The target is the negative modulator of initiation of replication from Proteus mirabilis.

Target sequence: MKKIEIDDELYRYIASETRHIGESASDILRRLLKLDAKQPVQPVVVTESVQAPVVKQDADLKPVAPAKNPVREMRELLLSDSYAEKTKSVDRFLQILSTLYSLDSATFTQSAETVHGRTRIYFAGDEKTLLDSGRHTKPRHIPGTPFWVITNSNTERKRTMVQSIMQDMQFPANEIDKVCGTI

Starting binder sequence: MNIYERAYNSFMKNKEEFFLEYFGSIDKITEETVGEFLAYLYDTIENYEDDLEDLSDEELKEFIAEVFEDFAELR

Predicted starting complex, target first:
Amino acid sequence: MKKIEIDDELYRYIASETRHIGESASDILRRLLKLDAKQPVQPVVVTESVQAPVVKQDADLKPVAPAKNPVREMRELLLSDSYAEKTKSVDRFLQILSTLYSLDSATFTQSAETVHGRTRIYFAGDEKTLLDSGRHTKPRHIPGTPFWVITNSNTERKRTMVQSIMQDMQFPANEIDKVCGTI
Amino acid sequence: MNIYERAYNSFMKNKEEFFLEYFGSIDKITEETVGEFLAYLYDTIENYEDDLEDLSDEELKEFIAEVFEDFAELR
């Protein structure tokens, strides 16, 4: 790990570009410089001597999370009464996004920041940002998350958005197809 | 006139503008591409949360322009 000295103005700018809680300065700089092709994300930097930012534990570290099975959780969502009651594609879309966030908020957040159109953004932390990007996008808050998402989109677009996020969350292709097919 | 008929008329009136803006030429205007967009538009309207019937003709055109941009990006 190398260190650089930067002035206060640049430091504040870099800090202001934080998009994830616990994101390192290196992560921010890789994103700003378009070098993020393969970045091991470590959302921790607050503890000084306890934290070893060695990325060596990629396979090991995850989860103490015991058998939290994202595929099972999504399957249970699709079978739930609350999902079955949703008669509109937009309402199913929002419930899917809420559930995905609850399963892995860090990965969801990273993925959502990369999902956008050529001129329009699709996810943001507030309604105004989405409306400034497209006036008829009909932003809605995704329950249980800090995100708003455009909803005034075709079913094909909603499926593409969910597919991108589920791919980044490493769901199997057959499960992604199953979930998207219910939208 | 229902919202689907209003949207059809608005798109057909403005389609050359939309194709020029988002594809750079009107050469892409064909029965196939028009039909593809209309199906895309009608699905979008069906899933729209609020009633579009309250939109003025100008607002409806702007709505359709945004839908067209989204359609064009997927193509």

All structures and binding outcomes here come from computation rather than measurement.

## Variant 1: E62G

The E62G variant is predicted to bind about as well as the starting design, which remains the running best. Binder Glu62, in helix 3, forms a salt bridge with target Arg135, whereas glycine only grazes target His136. The bridge therefore appears dispensable.

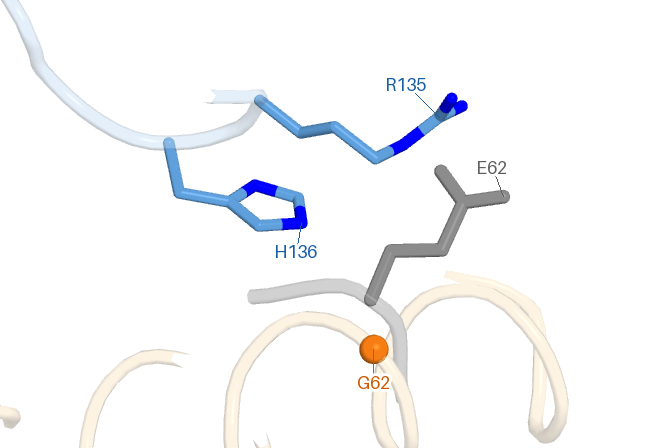
E62G beside target Arg135 and His136, with the old side chain gray, the new one orange and target residues blue. Here and below, any dashes link polar atoms that lie close in one sampled model; a bond that most other predictions lack is treated as absent in the text.

## Variant 2: Y48T, F63S

The predicted outcome of Y48T with F63S is no real change in binding, and neither edit is kept. Binder Tyr48 (helix 2) rests against target Lys138 and Asn152, and binder Phe63 (helix 3) against target His136. The variant cannot be placed reliably, so contacts do not explain why losing both rings is tolerated.

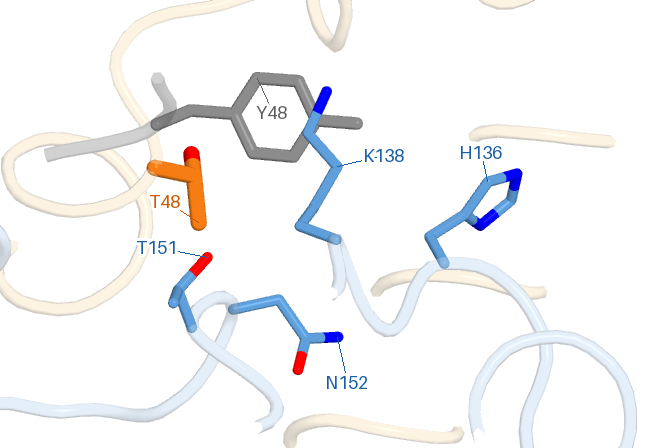
Y48T with target His136, Lys138, Thr151 and Asn152.

## Variant 3: D51E, L55Y, L74F

With D51E, L55Y and L74F, predicted affinity improves greatly, and all three edits are carried forward. Binder Asp51 (helix 2) and Leu55 (loop) have no stable target contact. The longer Glu51 forms a salt bridge with target Lys138, while Tyr55 hydrogen-bonds to that lysine and lies against target His136. Near the binder's C-terminus, Phe74 keeps leucine's contact with target Arg157 but not Glu156. Engaging Lys138 plausibly helps, although no edit can be credited alone.

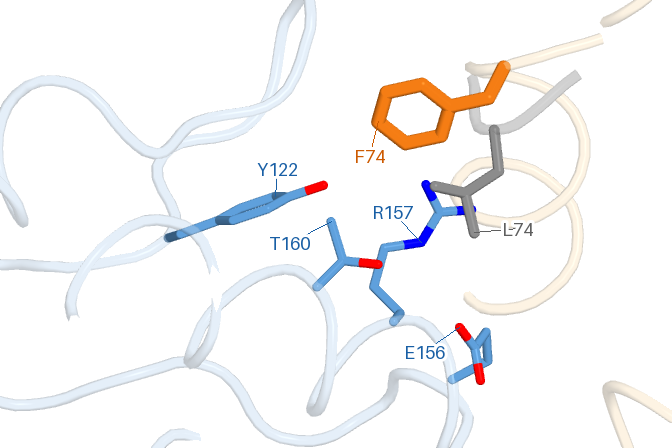
L74F with target Tyr122, Glu156, Arg157 and Thr160.

## Variant 4: E59L, D70Q

Relative to the running best, E59L with D70Q makes a poorer predicted binder and is dropped. In binder helix 3, Leu59 loses a marginal contact with target His136. Gln70 exchanges aspartate's salt bridge and backbone hydrogen bond with target Arg157 for a hydrogen bond to target Asn152. Removing an acid beside arginine may be the cost, but the edits are not separated.

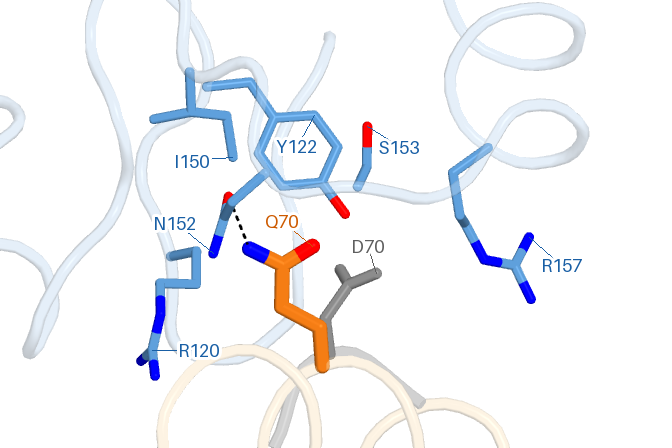
D70Q with target Arg120, Tyr122, Asn152 and Arg157.

## Variant 5: F63D, D70E

Variant F63D/D70E behaves as a compromised binder in the prediction and is not kept. Binder Asp63 replaces aromatic packing against target His136 and Lys138 with a hydrogen bond and a salt bridge. Binder Glu70 pairs with target Arg120 and Arg157, while binder Thr44 loses its hold on target Asn152 to Asn154. The new polar contacts apparently fail to compensate for the lost packing.

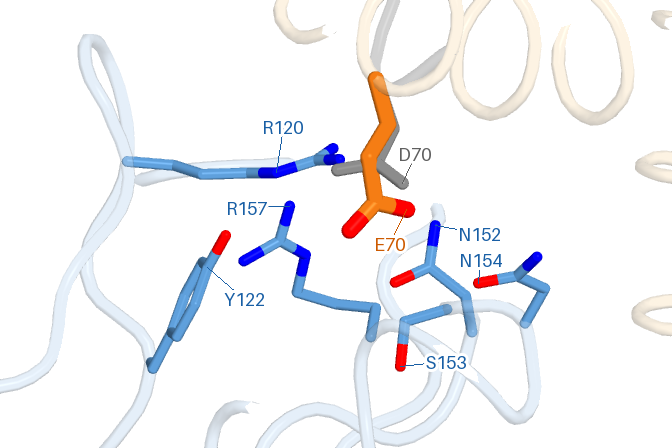
D70E with target Arg120, Ser153 and Arg157, the old binder superposed on the new pose.

## Variant 6: D70Y

The D70Y variant is expected to bind far worse, so Asp70 stays. This binder aspartate pairs with target Arg157, and with tyrosine in its place no dependable pose emerges. A bulky, neutral ring probably suits this positively charged site poorly.

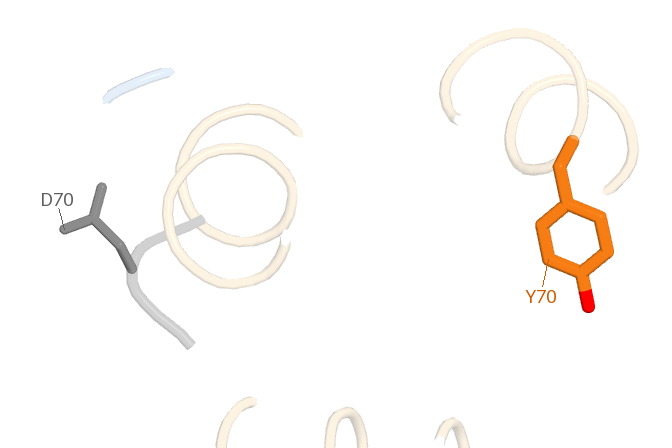
D70Y, the old binder superposed on the new pose, with no target residue near enough to draw.

## Variant 7: Y48E

The computed outcome of Y48E is a large loss of binding, and the edit is discarded. Binder Tyr48 lies against target Lys138 and Thr151 and hydrogen-bonds to the latter, while the glutamate variant has no reliable placement. Because threonine is tolerated in variant 2, on an earlier background, the added charge may matter more than the missing ring.

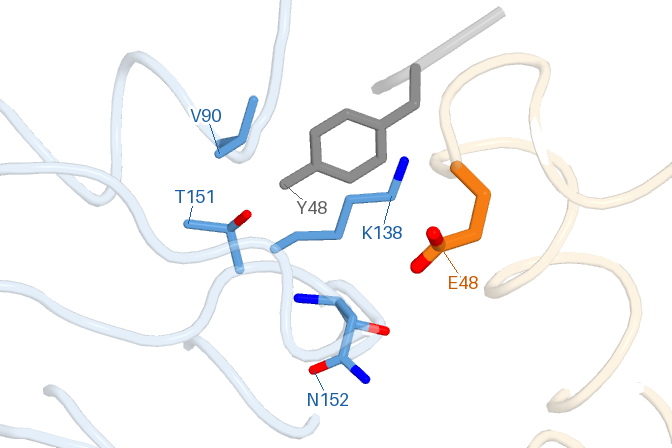
Y48E with target Val90, Lys138, Thr151 and Asn152.

## Variant 8: T44V

With T44V, predicted affinity rises sharply, giving a new running best. Binder Thr44, in helix 2, contacts target Asn152 and Ser153 and hydrogen-bonds to the backbone of Asn154. Valine, of similar shape but with a methyl replacing the hydroxyl, gives up that bond and packs along the whole stretch. This polar target loop seems to favor a nonpolar partner here, perhaps because burying a hydroxyl costs more than its hydrogen bond returns.

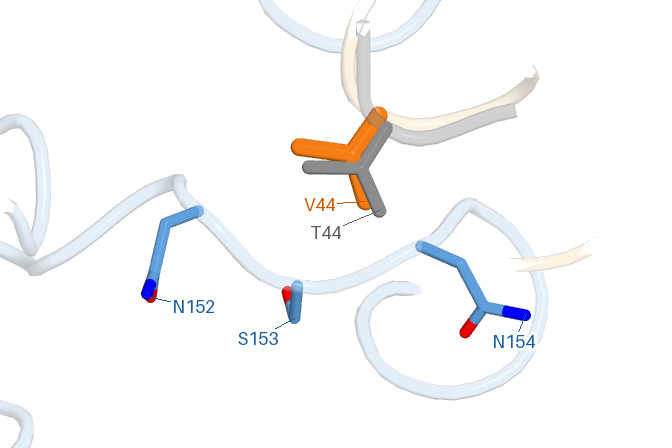
T44V with target Asn152, Ser153 and Asn154.

## Variant 9: Y40H, D43V, D70Q

Relative to the running best, Y40H, D43V and D70Q make a far poorer predicted binder, and none is retained. In binder helix 2, Tyr40 and Asp43 lean on target Asn154, and Asp43 hydrogen-bonds to the backbone and side chain of target Thr155. Valine's side chain cannot make such bonds, nor can Gln70 keep the salt bridge to target Arg157. The new pose is uncertain, and each edit's share is unknown.

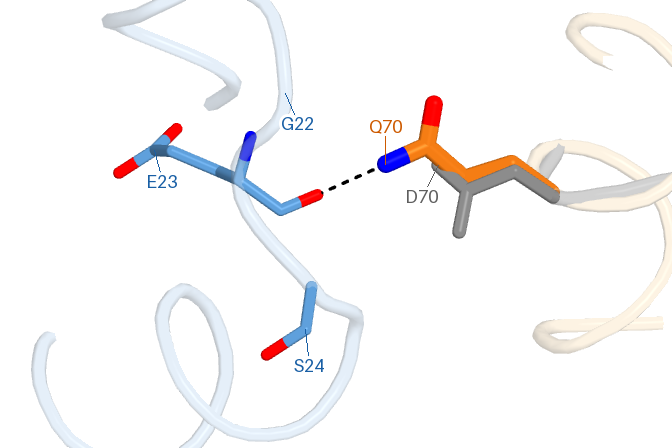
D70Q with target Gly22, Glu23 and Ser24, the old binder superposed on the new pose.

## Variant 10: Y48E, E66D, V67I

Variant Y48E/E66D/V67I is modelled as a severely compromised binder and is set aside. Binder Glu48 gains a salt bridge with target Lys138 but lacks tyrosine's hydrogen bonds to target Thr151. In binder helix 3, Asp66 still bonds to the backbone of target Arg135 and His136, and Ile67, like valine, only brushes target Asn152. Given variant 7, Y48E could account for the loss.

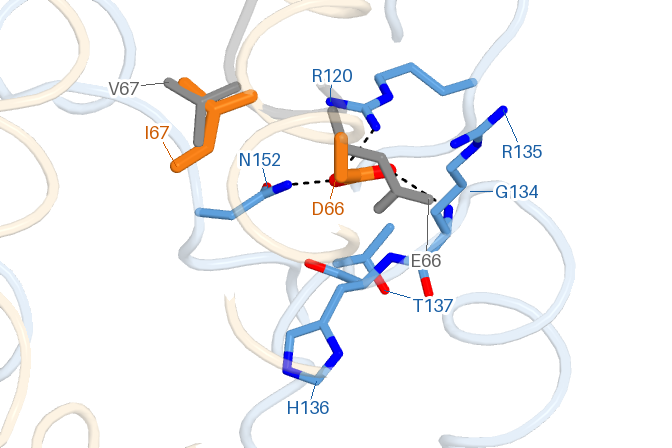
E66D and V67I with target Arg120, Arg135, His136 and Asn152.

## Variant 11: E62G, E69K

The E62G/E69K variant is predicted to bind about equally, leaving the running best unchanged. Binder Gly62 loses a hydrogen bond to target His136. In binder helix 3, Glu69 forms a salt bridge with target Arg120, whereas Lys69 lies against it despite their like charges. Binder Glu66 now pairs with that arginine, which may offset the reversal.

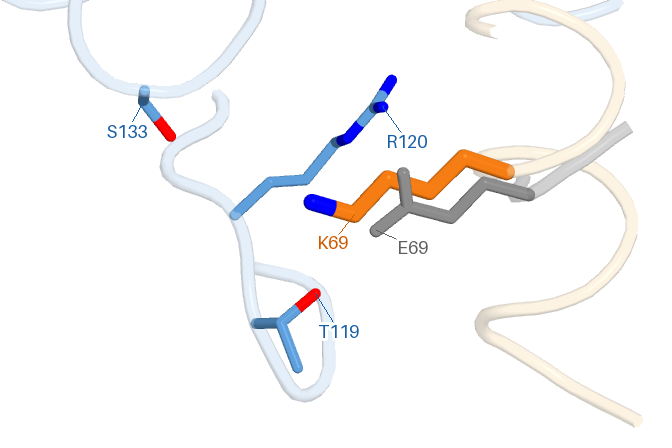
E69K with target Thr119, Arg120 and Ser133.

## Variant 12: E46G, E69K

The predicted outcome of E46G with E69K is a slight gain in binding, and both edits are carried forward. Binder position 46, in helix 2, scarcely reaches target Lys88 before or after. Binder Lys69 again sits against target Arg120, while binder Glu66 gains a salt bridge to it and packing against target Thr137. The contacts do not clearly explain the small advantage.

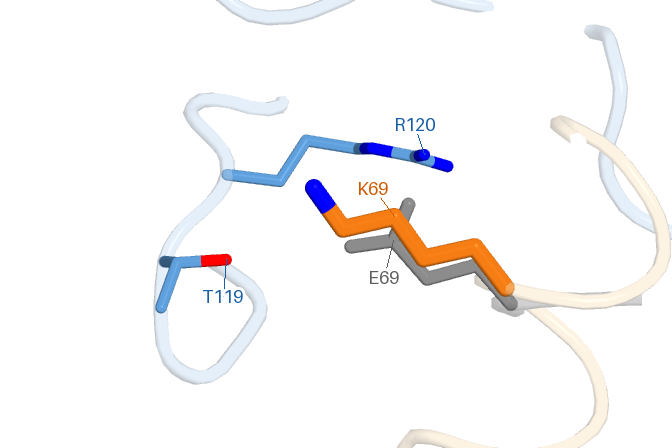
E69K with target Thr119 and Arg120.

## Variant 13: Y40E, Y48E

With Y40E and Y48E, computed affinity falls steeply, and both tyrosines stay. Binder Glu40 still contacts target Asn154 and adds a hydrogen bond. Binder Glu48 trades hydrogen bonds to target Arg140 and Thr151 for a salt bridge with Lys138. The pose shifts, and binder Tyr55 loses its bond to that lysine. The result matches the other Y48E variants, leaving the effect of Y40E unresolved.

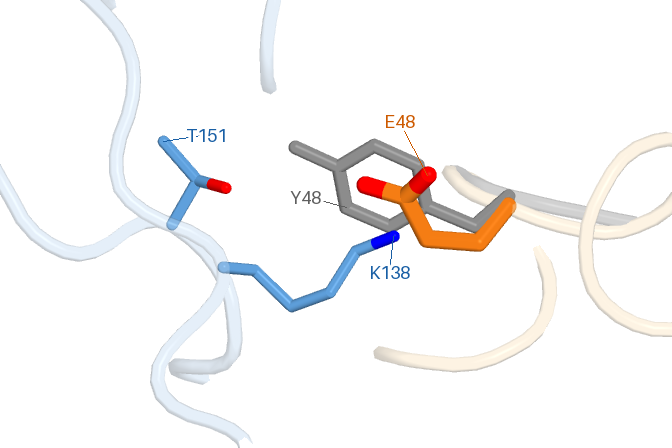
Y48E with target Lys138 and Thr151, the old binder superposed on the new pose.

## Variant 14: G46K, E62G, F63Y

Relative to the running best, G46K, E62G and F63Y weaken predicted binding and are not adopted. Binder Lys46 hydrogen-bonds through its backbone to target Lys88, and binder Gly62 loses polar contacts with target Arg135 and His136. Binder Tyr63 packs against target His136 and Lys138, as phenylalanine does. Since E62G is tolerated elsewhere, the added hydroxyl or the positive charge near Lys88 is a likelier cause.

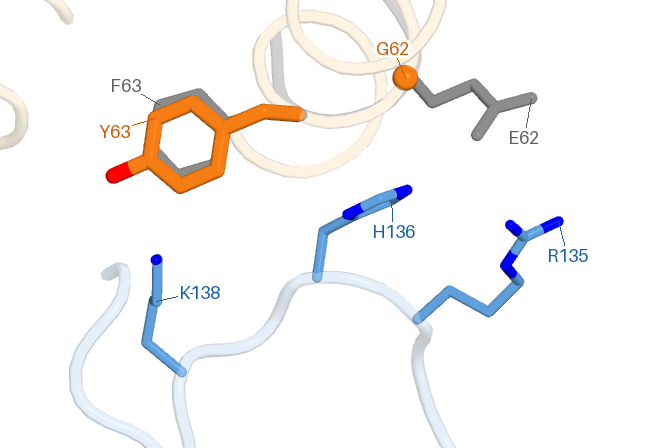
F63Y and E62G with target Arg135, His136 and Lys138.

## Variant 15: E66H, E73Q

Variant E66H/E73Q behaves as a much weaker binder in the prediction and is dropped. Binder Glu66 lies along target Gly134 to Thr137 and pairs with Arg120. Binder Glu73, in helix 3, contacts target Gly117 and Arg118 and hydrogen-bonds to the latter's backbone. No trustworthy pose results, possibly because both edits remove acids facing basic target loops.

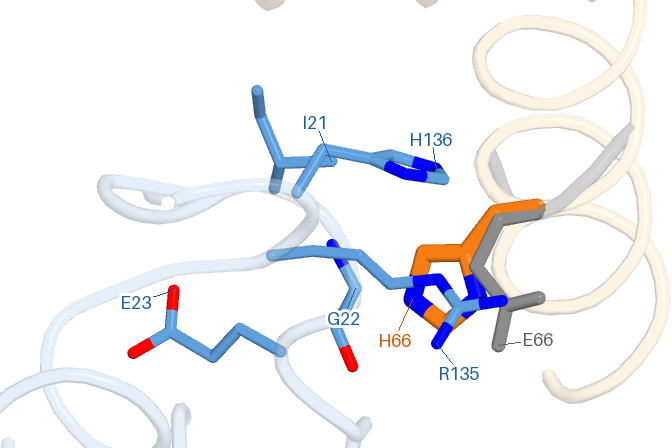
E66H with target Ile21, Gly22, Glu23, Arg135 and His136, the old binder superposed on the new pose.

## Variant 16: E62G, V67I, D70E

The E62G/V67I/D70E variant is expected to bind about as well as the running best, which stands. Binder Gly62 and Ile67 make only marginal contacts. In a shifted pose, binder Glu70 keeps aspartate's hydrogen bond to target Tyr122 and swaps contacts with target Ser153 and Arg157 for a salt bridge to Arg120. Either acid thus seems acceptable, which tentatively implicates F63D in variant 5.

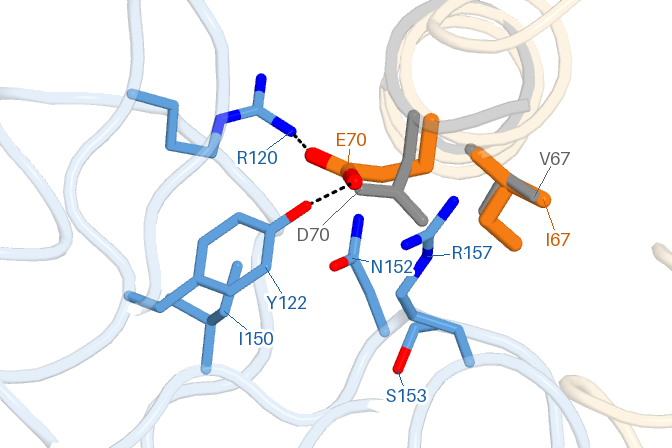
D70E and V67I with target Arg120, Tyr122, Asn152 and Arg157.

## Variant 17: Y40S, E62G, E66D

The modelled outcome of Y40S, E62G and E66D is a loss of binding, and none is kept. Binder Ser40 replaces ring packing against target Asn154 with a hydrogen bond, and binder Gly62 loses the bridge to target Arg135. Binder Asp66 still pairs with target Arg120 but no longer packs against it, Arg135 or Thr137. Reduced packing by the shorter side chains may be responsible.

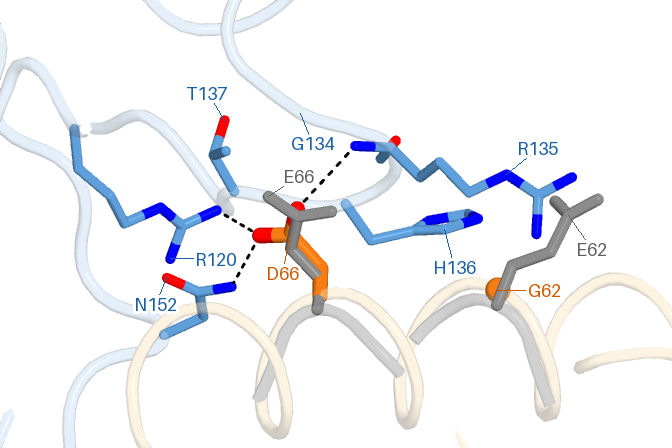
E66D and E62G with target Arg120, Arg135, His136 and Thr137.

## Overall best design

Variant 12 ranks highest. It carries T44V, E46G, D51E, L55Y, E69K and L74F, has a confidently modelled interface, and is predicted to bind far better than the starting design.

Final binder sequence: MNIYERAYNSFMKNKEEFFLEYFGSIDKITEETVGEFLAYLYDVIGNYEDELEDYSDEELKEFIAEVFKDFAEFR

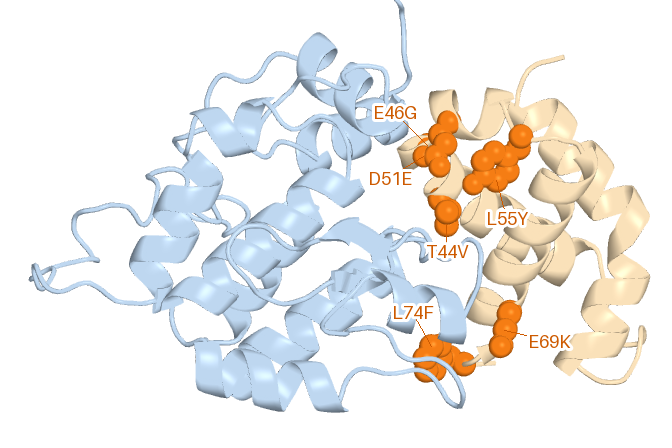
The final complex, with the target pale blue, the binder pale orange and side chains that differ from the start as orange spheres.

## What the predictions favor

On binder helix 2, the predictions favor nonpolar valine at position 44 against target Asn152 to Asn154, the only gain traced to a single edit. Beside it, binder Tyr40 covers target Asn154 and binder Asp43 hydrogen-bonds to target Thr155, though neither is tested alone. Target Lys138 is best surrounded by binder Tyr48, Glu51, Tyr55 and Phe63, which combine aromatic packing, a hydrogen bond and a salt bridge.

On binder helix 3, the predictions favor acids facing the target's basic loops: glutamate at 66 and 73, and aspartate or glutamate at 70. Just beyond, binder Phe74 rests against target Arg157. Most of this evidence comes from combined edits. Binder positions 62 and 69 appear more permissive, accepting glycine and lysine respectively.

The clearest choices to avoid in the binder are glutamate at 48, even when it reaches target Lys138, and tyrosine at 70. Combinations that neutralize the acids at 43, 66, 70 or 73 also fare poorly in the predictions, as do those that trade the ring at 40 or 63 for a new polar contact.